User: A tryptophan on one of the target's helices stands out at this site. The target is a restriction endonuclease domain-containing protein from Alphaproteobacteria, and the binder is an antibody Fv.

Target: MSDPVLIVEILSPSNAAETWANVWAYTTIPSVREIVVLRTVSIGAELLRRRADGSWPRTPEAIEAGNLVLESIGFQAPLAALYRTTRLAGRSGAAGG

Starting design: VH: QVQLVQSGAELKKPGSSVKVSCKASGYTVTHRFMNWVKQAPGQGLEWIGRIYEEYGDIHYNQDFKDKATLTVDKSTNTAYMELSSLRSEDTAVYYCARQPFILLADWGQGTLVTVSS VL: DIQMTQSPSTLSASVGDRVTITCKASENIYNLLSWYQQKPGKAPKLLIYGASSLDTGVPSRFSGSGSGTDFTLTISSLQPDDFATYYCGQGKKTPLTFGQGTKVEVK

Predicted starting complex, target first:
Amino acid sequence: MSDPVLIVEILSPSNAAETWANVWAYTTIPSVREIVVLRTVSIGAELLRRRADGSWPRTPEAIEAGNLVLESIGFQAPLAALYRTTRLAGRSGAAGG
Amino acid sequence: QVQLVQSGAELKKPGSSVKVSCKASGYTVTHRFMNWVKQAPGQGLEWIGRIYEEYGDIHYNQDFKDKATLTVDKSTNTAYMELSSLRSEDTAVYYCARQPFILLADWGQGTLVTVSS
Amino acid sequence: DIQMTQSPSTLSASVGDRVTITCKASENIYNLLSWYQQKPGKAPKLLIYGASSLDTGVPSRFSGSGSGTDFTLTISSLQPDDFATYYCGQGKKTPLTFGQGTKVEVK
């Protein structure tokens, strides 16, 4: 993929620090508008959305319930649906923080 | 609004230990790296280590691995750093700093630890 | 370990001056560099992250540039509030490391 608009990463216990360093490197790619990092120890997404002036927030937005909205690709779905086939899927409502 | 409030100044004798607290508000302390930084009088900044409790990721500067112990208490949303076997060269201001991404964005006010005989 | 070397160590300047502080990394750190301001008795305060992004509330007279190994913090027109010590810090790998600091003082 030569010009991604969205990058998805998976955050796991074995690679947490490396994942965040890689995410920052992705902010240097001119085509990228959104980066989402999916948690594995709990239901949750960390979302970085590029600002209109081209800059990036210093802190990801934590999405722990409700819908995940990825504006760059017109995607919207309940966050819990992304975890349907995982060991977390049986947790009614909310993952702990 | 993220805030980090550290425990008060400590005056300690050589050979004792001290446990510095860093109470977080505005976020869940286990969800981000919490870093600790030493600043000796008149000196620059020296990284001690960090803890990402939810992922079991604890990393120490080699210079501090036998000196510092980092923990988190989720129930009080508080990070701790314990310094053991205190010596005069451990006299410094110690900061906690939240690392939400790749940088030290939010800093506590600092805790002065003075070690004197 | 990644060594961070700042220059100058001390800089005397007057209000209105253009101030430039440099930071050199011992290996490629991409843009994983932050600048911090510290006043006596206070915690460091983040000014710039990702080499060039201003933190919220930081005056526009501050700017950062560079990538790879060579980075620069610039204050376009020094103000009285800007007399402080400045540190760069790298976020690429542990141990996280800082430059030795640059004290900007009244001329």

How should I read what follows?

Advisor: Every structure and binding outcome here comes from prediction, with nothing measured. Each step is compared with the template, the best design so far. Numbering is sequential along each chain. Binder residues carry VH or VL, and the others belong to the target, including that tryptophan, W24.

User: VH D106 forms a salt bridge with R58. Is VH D106E bad news for predicted binding?

Advisor: No, it's neutral news, and the template stays. Glutamate keeps the bridge, so either acid seems able to reach R58.

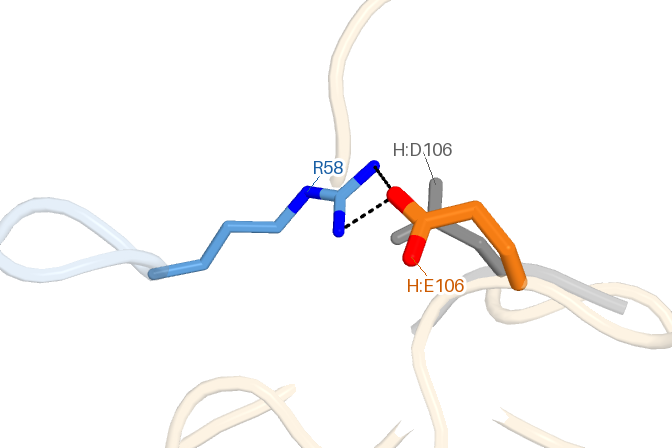
VH D106E beside target R58, with the old side chain gray, the new one orange and the target blue. Dashes in these pictures mark polar contacts in a single prediction; the text goes by what most predictions agree on, which may be fewer bonds.

User: VL G50 only grazes W24. Is VL G50P a predicted gain, loss or neutral?

Advisor: Neutral, so it is not kept. Proline rests against W24, but VL Y49 loses P57, perhaps an even trade.

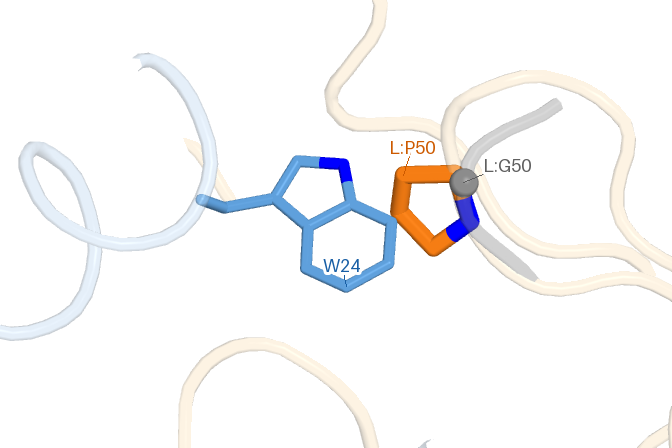
VL G50P beside target W24.

User: VH Y55 lies against L11, S12, P13, A16 and V41, and VL L32 against W24. Does VH Y55N/VL L32Y tighten or loosen the modelled complex?

Advisor: Neither, and the template stands. The asparagine only brushes P13, while the new tyrosine covers A21, W24 and A25. A loss may offset a gain, or both changes may matter little.

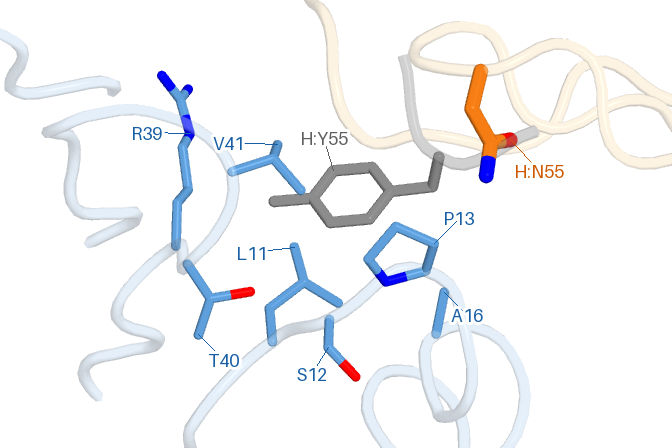
VH Y55N with target L11, S12, P13, A16 and V41.

User: VH T28 has no stable target contact. Is VH T28S bad news?

Advisor: No, predicted binding is about the same, and threonine stays. Serine makes no lasting contact either, which probably explains the indifference.

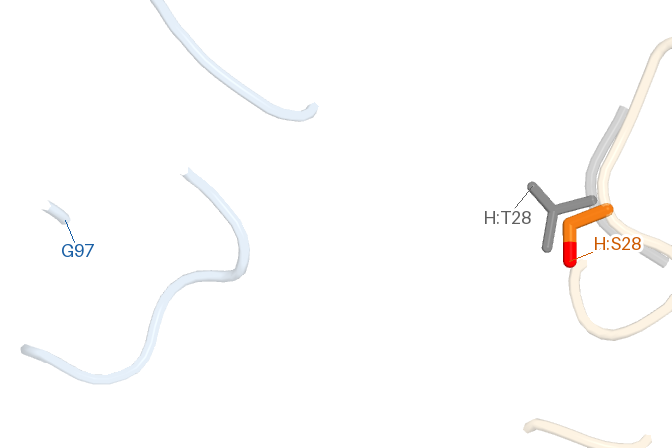
VH T28S with target G97.

User: VH F101 sits among W20, V23, W24 and L48. How would you label VH F101H?

Advisor: Neutral in the prediction, so it is not adopted. Histidine keeps both tryptophans, trades V23 and L48 for R58 and P60, and hydrogen bonds to the R58 backbone. That bond may compensate for the lost hydrophobic contact.

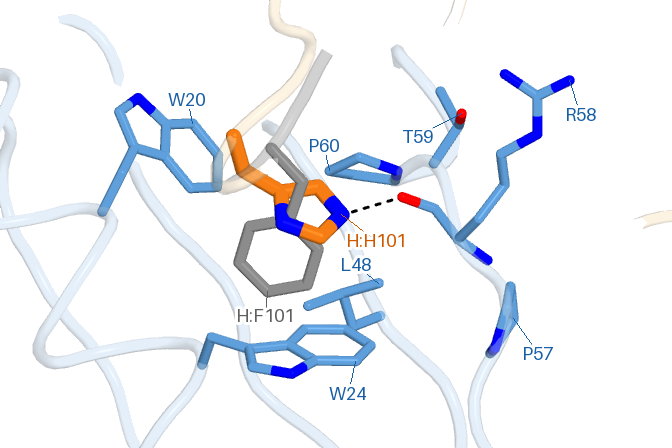
VH F101H among target W20, W24, L48, R58 and P60.

User: VH D106 pairs with R58. Framework residue VL Y49 touches W24, P57 and R58 and hydrogen bonds to the backbone of W56 and R58. Does VH D106E/VL Y49E tighten or loosen the modelled complex?

Advisor: It tightens it greatly, and this becomes the template. VH E106 keeps the salt bridge, and VL E49 hydrogen bonds to W24, presumably at the indole NH. Elsewhere VH H31 gains a hydrogen bond to R39, and VH R32 leaves that like-charged residue to settle against W20 and P60. Since VH D106E alone is neutral, VL Y49E is the likelier cause, possibly by letting the binder reseat.

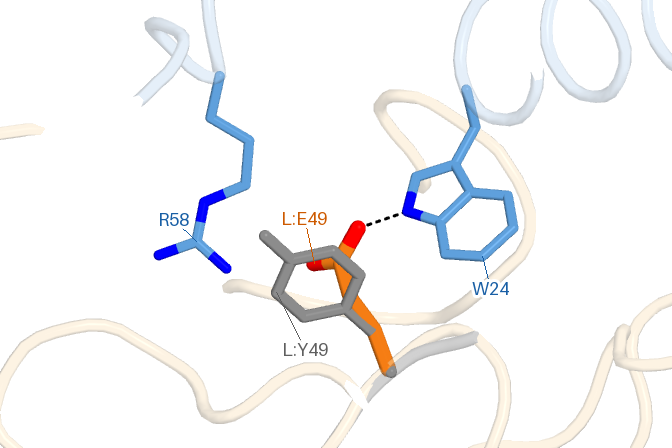
VL Y49E with target W24 and R58, the old binder overlaid on the new pose.

User: VH E106 now holds that bridge to R58. Real talk, is VH E106F bad news?

Advisor: Yes, predicted binding suffers badly, so glutamate stays. Phenylalanine merely skims T59, and VH A105 also loses contact with R58. The likely cost is removing one of the arginine's charge partners.

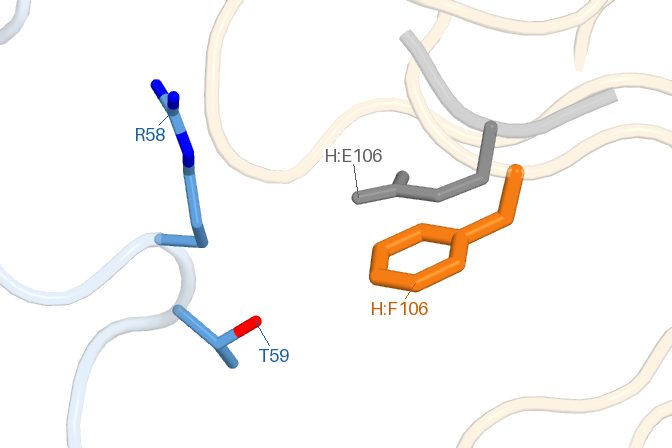
VH E106F with target R58 and T59.

User: VH R32 touches W20 and P60 and bridges to E46, while VH F33 rests on A16 and A17. Gain, loss or neutral for VH R32F/VH F33T?

Advisor: A large predicted loss, and the pair is dropped. The variant cannot be placed reliably on the target, so there are no new contacts to interpret, and neither mutation can be singled out.

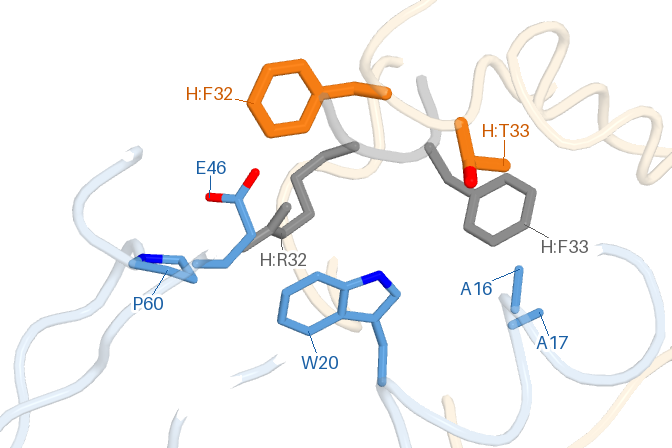
VH R32F/VH F33T with target A16, A17, W20, E46 and P60.

User: VL G50 still hardly reaches W24. Does VL G50Y tighten or loosen the modelled complex?

Advisor: It loosens it, so glycine stays. The new ring meets W24, but VH R32 loses contact with W20, and hydrogen bonds disappear from VH Y52 to W20 and from VH Y55 to the L11 backbone. Proline is tolerated here in the starting design, so tyrosine's greater bulk may be shifting the binder.

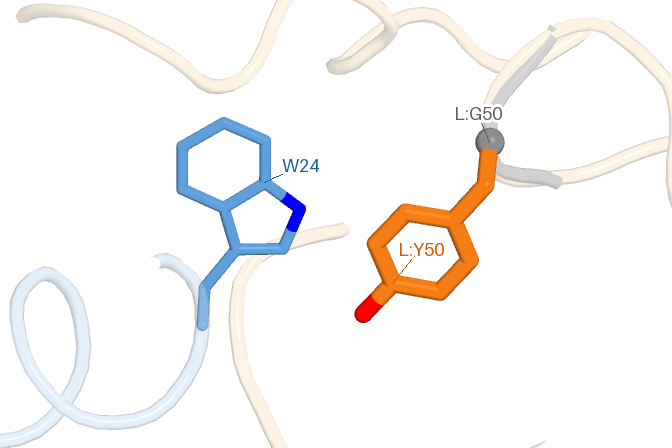
VL G50Y beside target W24, the old binder overlaid on the new pose.

User: VH H31 touches and hydrogen bonds to R39, and VH P100 leans on R58. Is VH H31R/VH P100T bad news?

Advisor: Yes, predicted binding falls sharply, and neither is kept. Threonine still touches R58. The arginine gains a salt bridge to E64 but loses the hydrogen bond and puts positive charge beside R39. Repulsion is plausible, though so is a floppier CDR-H3 without its proline.

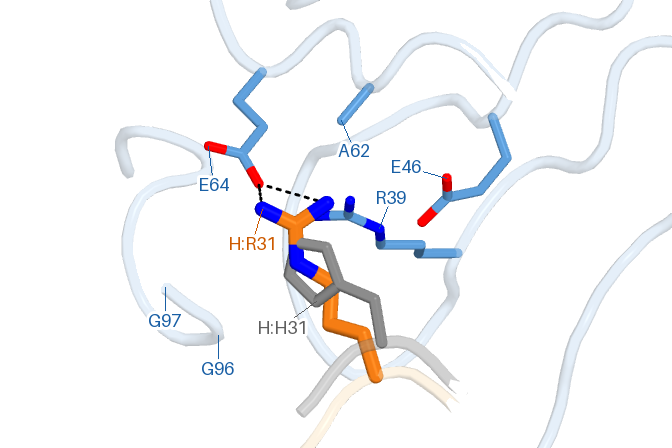
VH H31R with target R39, E46, A62 and E64.

User: VH R98 hydrogen bonds to T59, and VL D55 forms a salt bridge with R58. What label fits VH R98Y/VL D55Q?

Advisor: A large predicted loss, leaving the template unchanged. Tyrosine still bonds to T59, while glutamine offers R58 only an uncharged hydrogen bond. This echoes VH E106F and suggests R58 prefers both acids, although the tyrosine could share the blame.

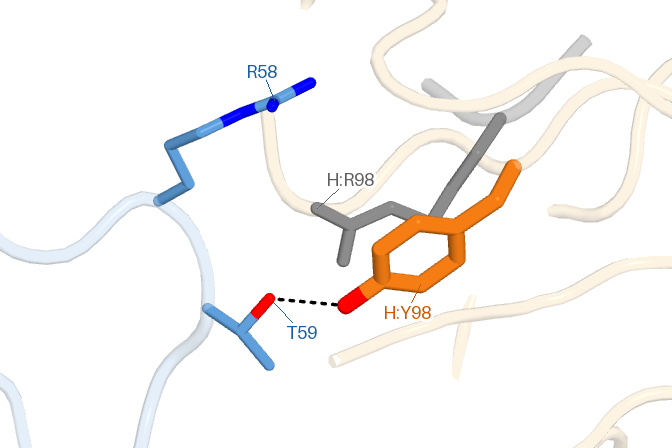
VH R98Y with target R58 and T59.

User: VH Y55 now contacts L11, S12, P13 and V41, with hydrogen bonds to the backbone of L11 and T40. Does VH Y55Q tighten or loosen the modelled complex?

Advisor: It tightens it and joins the template. Glutamine keeps only the packing against L11, so the contacts don't explain the gain.

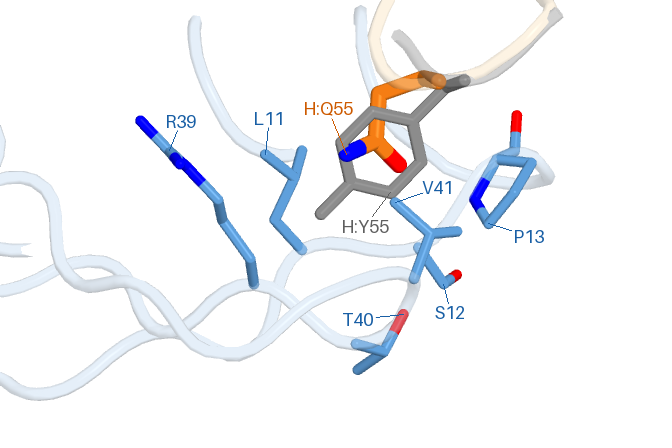
VH Y55Q with target L11, S12, P13, T40 and V41.

User: VL Y30 makes no persistent contact with the target. Is VL Y30N bad news?

Advisor: No, good news: predicted binding rises, and the mutation is carried forward. Asparagine has no stable contact either, so the interface offers no clear reason.

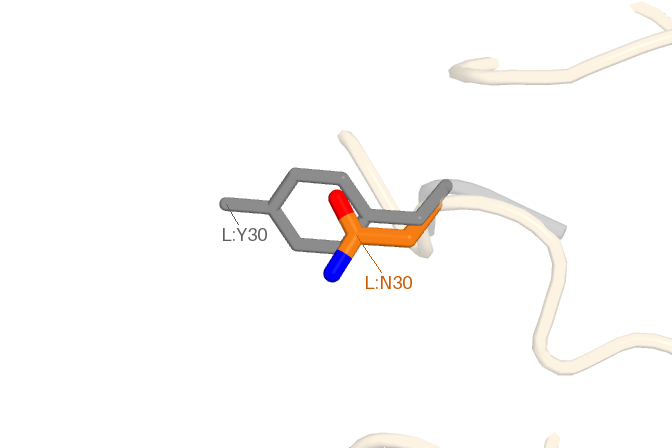
VL Y30N, with no target residue near enough to show.

User: In this template VH R32 lies against W20 and P60, without the E46 bridge. Is VH R32Y a gain, loss or neutral?

Advisor: A large predicted loss, so arginine stays. Tyrosine keeps both contacts and even hydrogen bonds to E46. Positive charge near that acid may matter even without a direct bridge, or the rigid ring may fit less well.

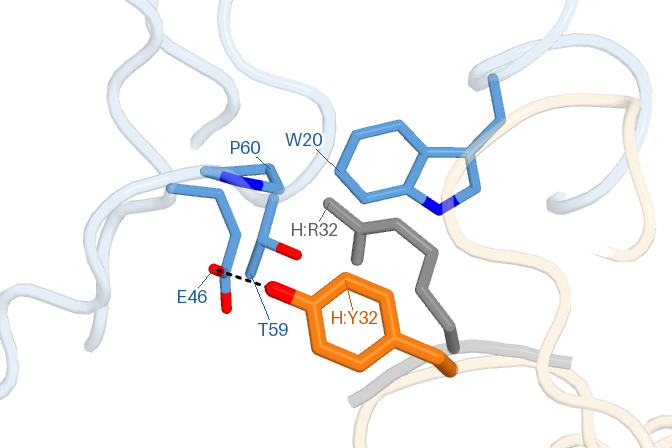
VH R32Y with target W20, E46, T59 and P60.

User: VH Y52 touches A16 and hydrogen bonds to W20, while VL N31 just brushes W24. Does VH Y52S/VL N31L tighten or loosen the modelled complex?

Advisor: It loosens it severely and is discarded. No dependable bound arrangement emerges. Serine is probably too short to reach W20, but the leucine's part cannot be separated out.

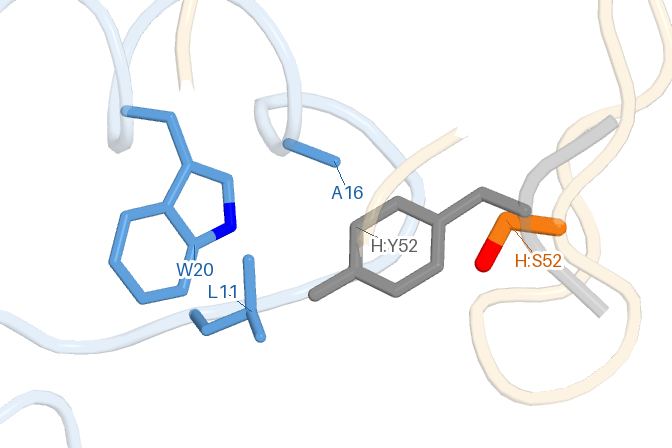
VH Y52S with target L11, A16 and W20, the variant overlaid on the earlier pose.

User: VH D57 only grazes P13 and A16, and VL L32 scarcely meets A21. Is VH D57L/VL L32I bad news?

Advisor: No, predicted binding improves, and both enter the template. Leucine rests on P13, isoleucine meets W24, and VH R32 regains its bridge to E46. Both new side chains put a hydrophobic surface against a ring, so either or both could be responsible.

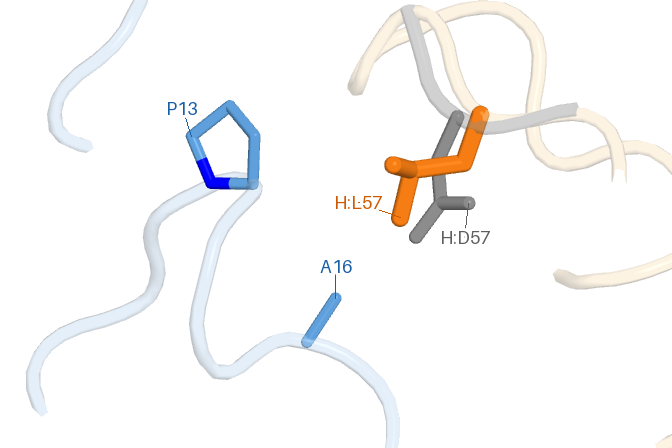
VH D57L with target P13 and A16.

User: VH R32 now has the E46 bridge as well as W20 and P60. How would you label VH R32Y on this template?

Advisor: Again a large predicted loss, and it is rejected. Tyrosine keeps W20 and P60 but has no bond to E46, and VH L103 and VL I32 lose W24. Two templates now suggest that a ring cannot replace this arginine's charge and flexibility.

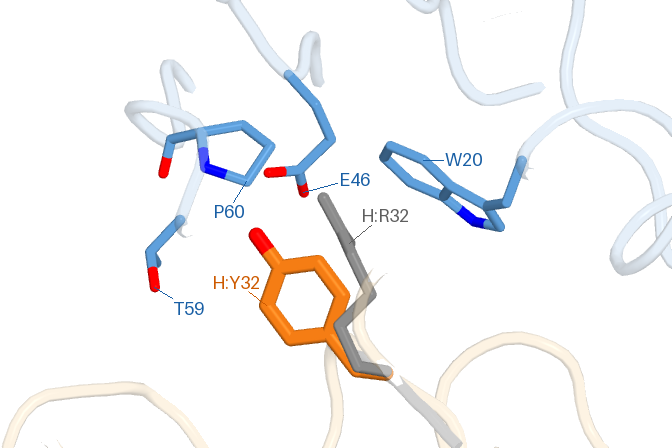
VH R32Y among target W20, E46, T59 and P60.

User: VL E49 hydrogen bonds to W24. Does the reversion VL E49Y tighten or loosen the modelled complex?

Advisor: It loosens it greatly, so glutamate stays. Tyrosine touches W24, W56, P57 and R58 and recovers its backbone hydrogen bonds. However, VH R32 leaves W20 and P60 and sits near R39 again, and VH F33 loses A17. This single change supports VL Y49E as the source of the earlier gain: tyrosine seems to win local contacts at the expense of how VH sits.

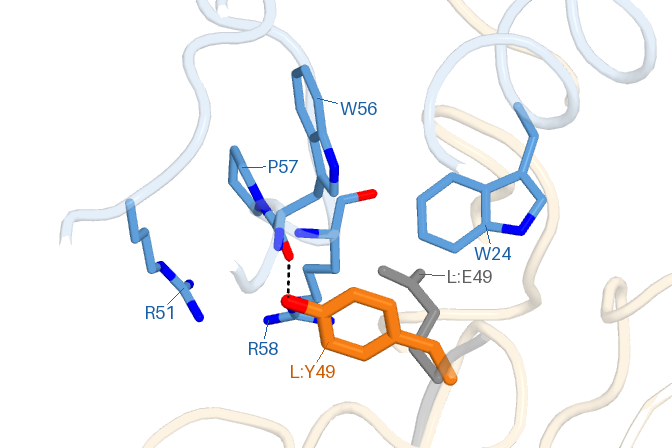
VL E49Y with target W24, W56, P57 and R58, the old binder overlaid on the new pose.

User: Which design comes out best overall?

Advisor: The one carrying VH Y55Q/D57L/D106E and VL Y30N/L32I/Y49E. It is predicted to bind far better than the start, with a confidently modelled interface.

Final design: VH: QVQLVQSGAELKKPGSSVKVSCKASGYTVTHRFMNWVKQAPGQGLEWIGRIYEEQGLIHYNQDFKDKATLTVDKSTNTAYMELSSLRSEDTAVYYCARQPFILLAEWGQGTLVTVSS VL: DIQMTQSPSTLSASVGDRVTITCKASENINNILSWYQQKPGKAPKLLIEGASSLDTGVPSRFSGSGSGTDFTLTISSLQPDDFATYYCGQGKKTPLTFGQGTKVEVK

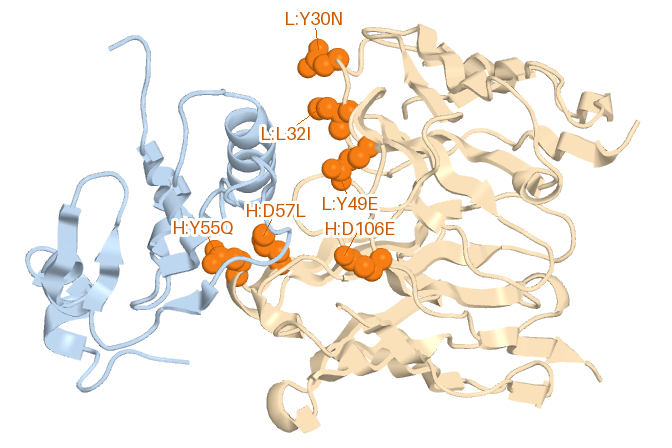
The final complex, with the target pale blue, the binder pale orange and the side chains that differ from the start as orange spheres.

User: What does this target want from a binder?

Advisor: Around W24, the predictions favor a hydrogen-bonding glutamate at VL 49 and hydrophobic packing from VH F101, VH I102, VH L103 and VL I32, though histidine is tolerated at VH 101 in the starting design. At R58 they favor an acid at VH 106 and probably another at VL 55. Arginine at VH 32 spans W20, P60 and E46, supported by hydrogen bonds from VH Y52 to W20 and VH H31 to R39, although those two are only changed in pairs. Toward the edge, they favor glutamine at VH 55, asparagine at VL 30 and possibly leucine at VH 57.

They disfavor tyrosine at VL 49, VL 50 and VH 32, removing the acids around R58 and, less certainly, positive charge beside R39. An added ring can make more contacts yet lower predicted binding, so judge each mutation by what happens across the whole interface.